# Antibody Fv mutants against SecB

The target was the preprotein translocase subunit SecB from Lachnospiraceae.

Target sequence: MLNMISINLDSITTQEAFIINKAPIDGKEMKLTLSRKCTPTNDALNKYIGYCSAEMRFADELDVDMLDTSFLVKVVLSAEFSSPDCSTKFSTDELTEYALLQMFPHVRATLASIMASAGLTPYLIPTNGIIQ

Starting Fv, numbered sequentially along each chain: VH: QVQLVQSGAEVKKPGASVKVSCKASGYTFTHHVMHWVRQAPGQGLEWMGRIYPKDGSTKYAPRLQDRVTMTRDTSTSTVYMELSSLRSEDTAVYYCARLSSRLEVYWGQGTTVTVSS VL: DVVMTQSPLSLPVTLGQPASISCKSSQSLRGYFGINALNWFQQRPGQSPRRLIYEASNLDSGVPDRFSGSGSGTDFTLKISRVEAEDVGVYYCMQSFQYPLTFGQGTRLEIK

Every structure and every effect on binding described here came from computation, not from experiment.

## Light-chain Y99H

Light-chain Y99, in CDR-L3, lay against target L67 and D68 and formed a hydrogen bond with D68. In the Y99H mutant, predicted recognition of the target was far poorer than in the starting design, which remained the running best.

The mutant could not be placed reliably on the target, so its contacts were unknown. Histidine is shorter than tyrosine, and the starting interface may have had too little support elsewhere to absorb the change.

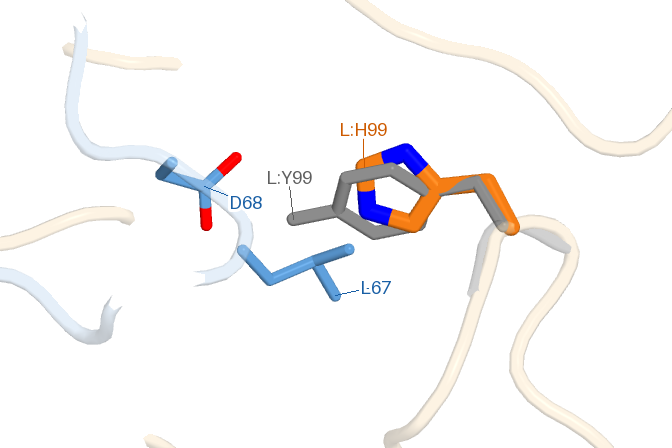
Light-chain Y99H laid onto the earlier design's pose, with the old side chain in gray, the new one in orange, and target L67 and D68 in blue. The close-ups each come from a single predicted structure, whose polar contacts are dashed; the text goes by what most predictions agree on, which may be fewer bonds.

## Heavy-chain Y52P/light-chain Y99R

This mutant combined heavy-chain Y52P, in CDR-H2, with light-chain Y99R. The former tyrosine rested on target V64, and the latter on L67 and D68. Predicted affinity fell sharply, and neither replacement was kept.

No dependable model of the complex emerged. Proline may have distorted CDR-H2, and arginine, although opposite in charge to target D68, lacks a ring to set against L67. The loss could not be assigned to either replacement alone.

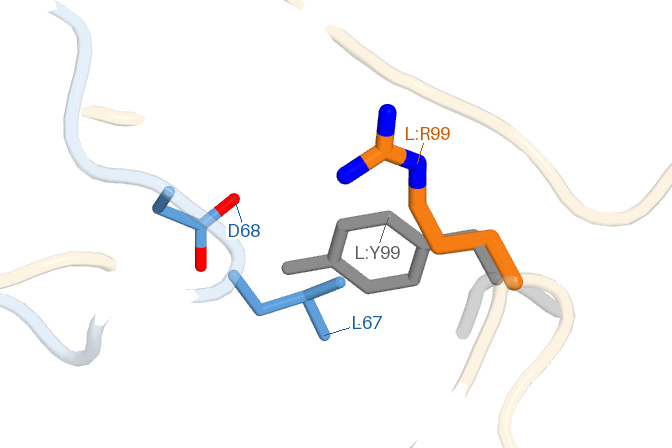
Light-chain Y99R laid onto the earlier design's pose, beside target L67 and D68.

## Light-chain Y32P

Light-chain Y32, in CDR-L1, leaned on target F18 and M66. Y32P yielded a binder predicted to grip the target more firmly, and it became the running best.

Proline kept the contacts with F18 and M66. Next door, light-chain F33 gained a backbone hydrogen bond to target E16 and a contact with V76. Proline restricts the backbone, so it may have held the loop in a shape that suited the target's strands while still offering a nonpolar surface.

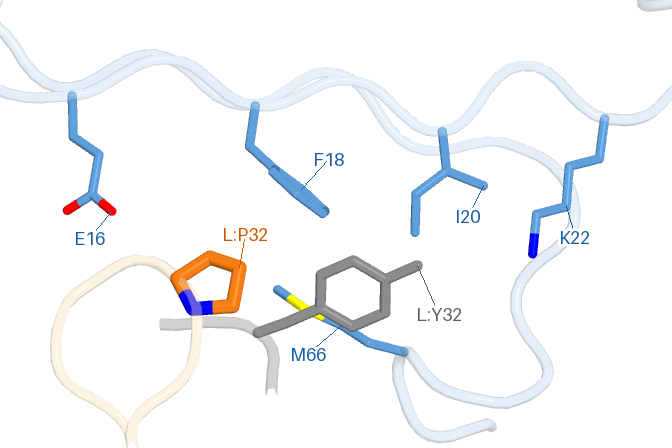
Light-chain Y32P with target E16, F18, I20, K22 and M66.

## Light-chain F33N

Besides its backbone hydrogen bond, light-chain F33 sat against target E16, F18, K74 and V76. Adding F33N made about no difference to predicted binding, and phenylalanine was retained.

The smaller, polar asparagine only grazed target M66, and light-chain P32 lost its hold on F18 and M66. The contacts did not explain why so much packing could be lost at so little cost.

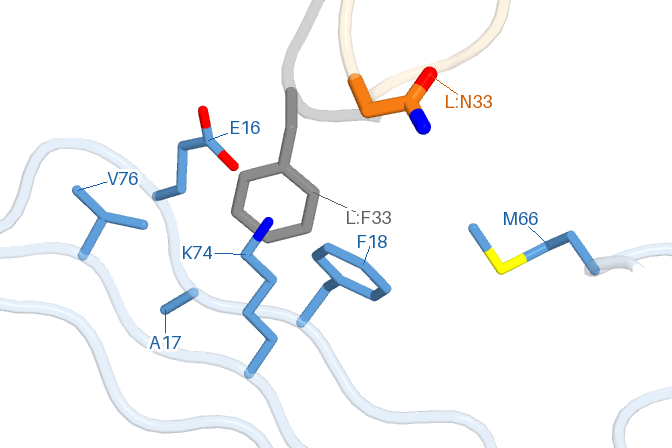
Light-chain F33N with target E16, A17, F18, M66, K74 and V76.

## Heavy-chain Y52V

Heavy-chain Y52, which covered target V64, was replaced with valine. Compared with the running best, the Y52V binder showed a large loss of predicted affinity and was set aside.

Its position on the target was uncertain. Valine is hydrophobic but short and branched, so the packing at V64 probably depended on the reach or flat face of the aromatic ring.

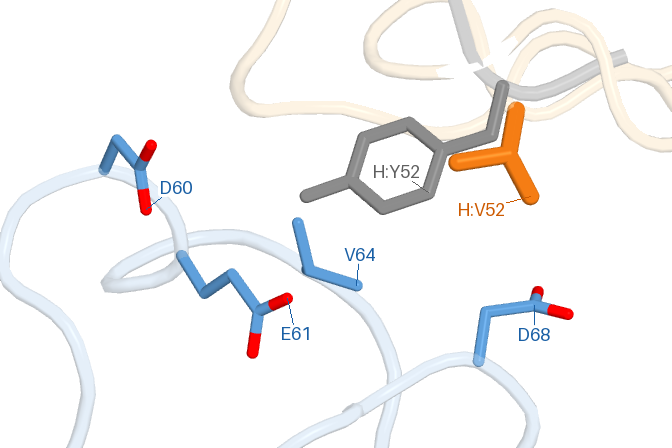
Heavy-chain Y52V with target D60, E61, V64 and D68.

## Heavy-chain H31L

Heavy-chain H31, in CDR-H1, lay against target D60. The H31L mutant was predicted to engage the target far less strongly than the running best did, so histidine stayed.

No trustworthy binding geometry was obtained. Leucine has neither a flat ring nor a polar group, which plausibly made it a poor neighbor for the carboxylate of D60.

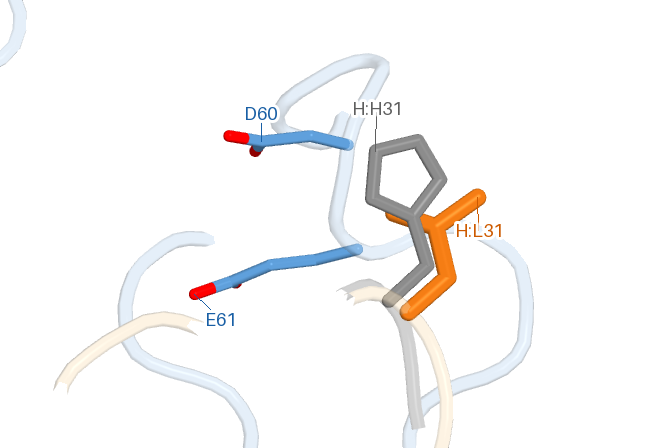
Heavy-chain H31L with target D60 and E61.

## Light-chain Q98L

Light-chain Q98, in CDR-L3, only brushed target L67. In the Q98L mutant, modelled recognition of the target was about equal to that of the running best, and the replacement was not carried forward.

Leucine made the same marginal contact. A nonpolar side chain might suit L67 in principle, but this position seemed too peripheral to benefit.

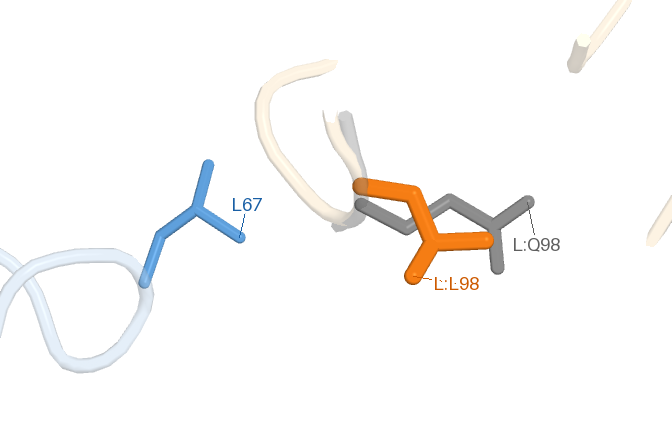
Light-chain Q98L with target L67.

## Heavy-chain S57D/light-chain A37Y

Neither heavy-chain S57, in CDR-H2, nor light-chain A37, in CDR-L1, touched the target consistently. Predicted affinity for the S57D/A37Y mutant went up, and both replacements joined light-chain Y32P in the running best.

Heavy-chain D57 still made no lasting contact, and light-chain Y37 just reached target M66, so direct contacts explained little. The tyrosine may have filled space at the edge of the interface, or either residue may have steadied its loop, but neither was tested alone.

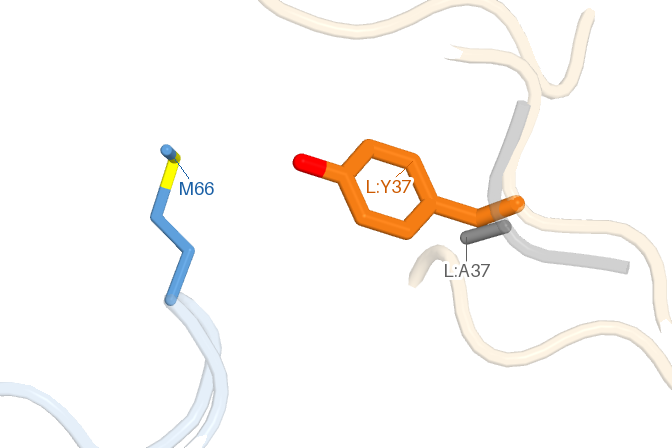
Light-chain A37Y with target M66.

## Heavy-chain L103S

Heavy-chain L103, in CDR-H3, pressed against target D63. L103S produced a binder expected to hold the target more firmly than the running best, and it was carried forward.

Serine stayed against D63, while new contacts appeared elsewhere in the heavy chain. S100 formed a hydrogen bond to the backbone of target D63, R102 formed a salt bridge with target E55, and V33 met target V64. A small polar residue probably suited the acidic surface better than leucine and let the neighboring residues settle closer.

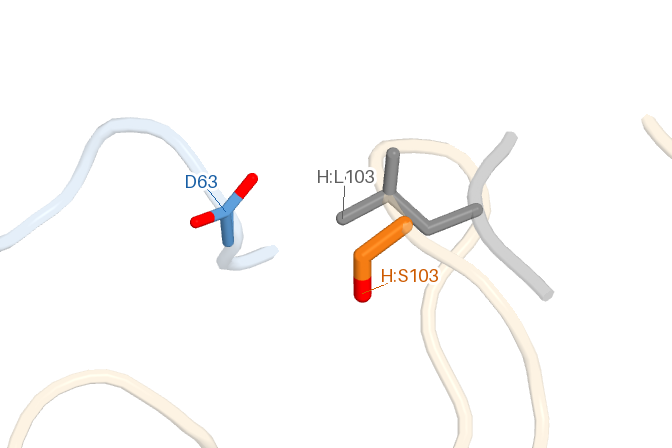
Heavy-chain L103S with target D63.

## Light-chain F97Y

Light-chain F97, in CDR-L3, made only glancing contact with target L67. Adding F97Y left predicted binding essentially unchanged, and the running best kept its phenylalanine.

Tyrosine touched L67 just as lightly, and its added hydroxyl apparently found no partner on the target.

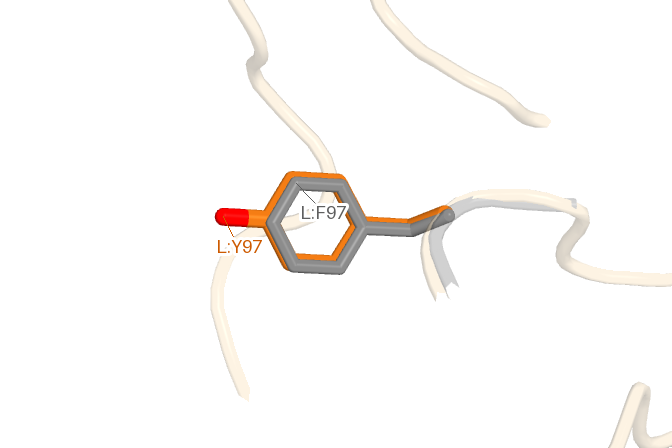
Light-chain F97Y, with no target residue near enough to be drawn.

## Heavy-chain L99R/light-chain Y99F

Heavy-chain L99, in CDR-H3, skimmed target D65, while light-chain Y99 lay on L67 and D68 and hydrogen-bonded to D68. Against the running best, the binder carrying L99R/Y99F showed a steep loss of computed affinity, and both replacements were dropped.

The complex was too uncertain for contacts to be read. Phenylalanine lacks the hydroxyl that can bond to D68, and the long, charged arginine may have crowded CDR-H3 despite the acidic residues nearby. Either or both could have been responsible.

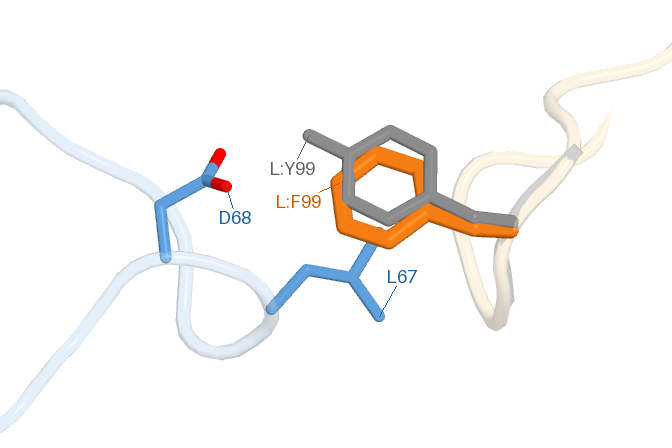
Light-chain Y99F laid onto the earlier design's pose, beside target L67 and D68.

## Heavy-chain R50H

Heavy-chain R50, in CDR-H2, formed a salt bridge with target D68. As modelled, the R50H mutant engaged the target much less strongly than the running best did, and arginine was retained.

No reliable placement was found for this mutant. Histidine is shorter and mostly uncharged at neutral pH, so it most likely could not sustain the salt bridge.

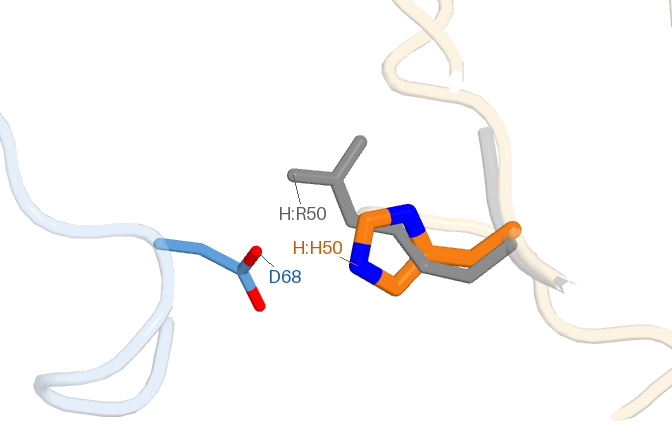
Heavy-chain R50H laid onto the earlier design's pose, beside target D68.

## Heavy-chain H31Y

Heavy-chain H31, still resting on target D60, was replaced with tyrosine. Predicted recognition by the H31Y mutant roughly matched that of the running best, which stayed as it was.

Tyrosine preserved the contact with D60. Together with H31L, this suggested that the site preferred a flat ring with a polar group to an aliphatic side chain, although the two mutants were made in different backgrounds.

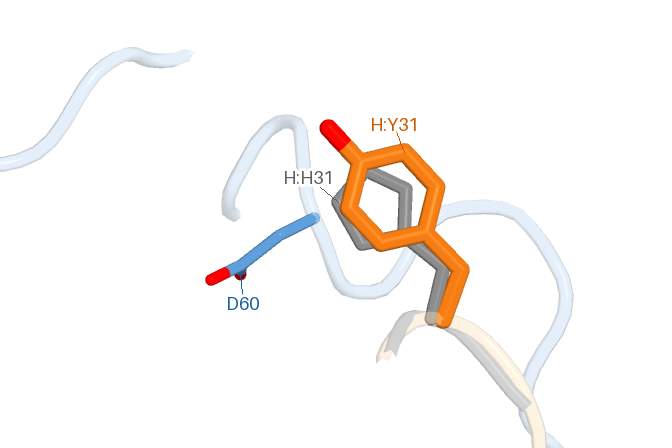
Heavy-chain H31Y with target D60.

## Light-chain Y99H in the L103S background

Light-chain Y99 still contacted target L67 and D68 and hydrogen-bonded to D68, but the binder now carried light-chain Y32P/A37Y and heavy-chain S57D/L103S. Predicted affinity for this Y99H mutant stayed about the same, and tyrosine was kept.

Histidine lay against L67 and made its own hydrogen bond to D68. Heavy-chain R50 added packing with target D68, and heavy-chain Y52 gained packing and a hydrogen bond with target E61. Meanwhile, heavy-chain V33 lost touch with target V64, and light-chain F33 with target A17. The same replacement had been very costly in the starting design, so the intervening changes probably gave the interface enough support to adjust around a shorter ring.

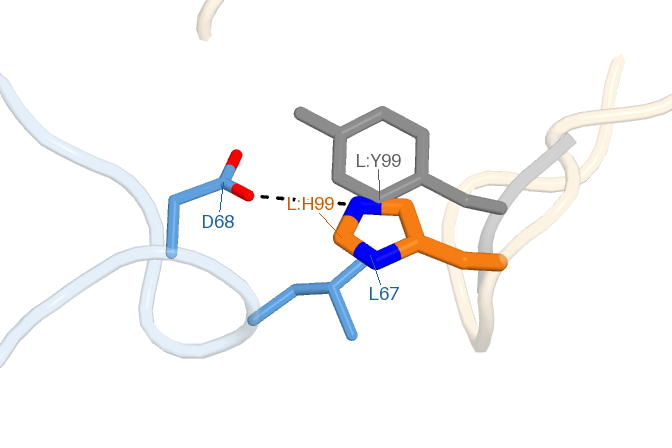
Light-chain Y99H with target L67 and D68.

## Light-chain Y32P/A37Y with heavy-chain S57D/L103S

The best design overall carried these four replacements. Its predicted binding was far better than that of the starting Fv, and its interface was modelled with moderate confidence.

Final sequence: VH: QVQLVQSGAEVKKPGASVKVSCKASGYTFTHHVMHWVRQAPGQGLEWMGRIYPKDGDTKYAPRLQDRVTMTRDTSTSTVYMELSSLRSEDTAVYYCARLSSRSEVYWGQGTTVTVSS VL: DVVMTQSPLSLPVTLGQPASISCKSSQSLRGPFGINYLNWFQQRPGQSPRRLIYEASNLDSGVPDRFSGSGSGTDFTLKISRVEAEDVGVYYCMQSFQYPLTFGQGTRLEIK

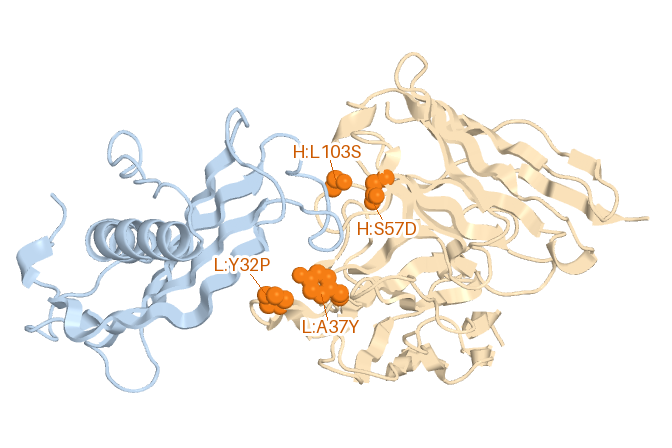
The whole final complex, with the target in pale blue, the binder in pale orange, and the side chains that differ from the start as orange spheres.

## What the predictions favored

The predictions favored a binder that met the acidic target loop from D60 to D68 with basic and polar groups. In the heavy chain, R50 paired with target D68, K54 with D60 and E61, and R102 with E55 on a nearby strand, though only R50 was tested by replacement. Heavy-chain S100 and S101 hydrogen-bonded to target D65, heavy-chain H32 lay against target D63, and serine was preferred to leucine at heavy-chain position 103.

Rings with polar groups were favored at heavy-chain 31 (histidine or tyrosine, against target D60), heavy-chain 52 (tyrosine, against V64) and light-chain 99 (tyrosine, against L67 and D68, with histidine tolerated only in the improved background). Proline at light-chain 32 suited the nonpolar patch of target F18 and M66. Light-chain positions 33, 97 and 98 each accepted the one replacement tried, without gain.

The predictions argued against shortening and neutralizing heavy-chain R50, and against trading the rings at heavy-chain 31 and 52 for aliphatic side chains. They also gave reason to avoid arginine or phenylalanine at light-chain 99, proline at heavy-chain 52 and arginine at heavy-chain 99, although that evidence came only from double mutants.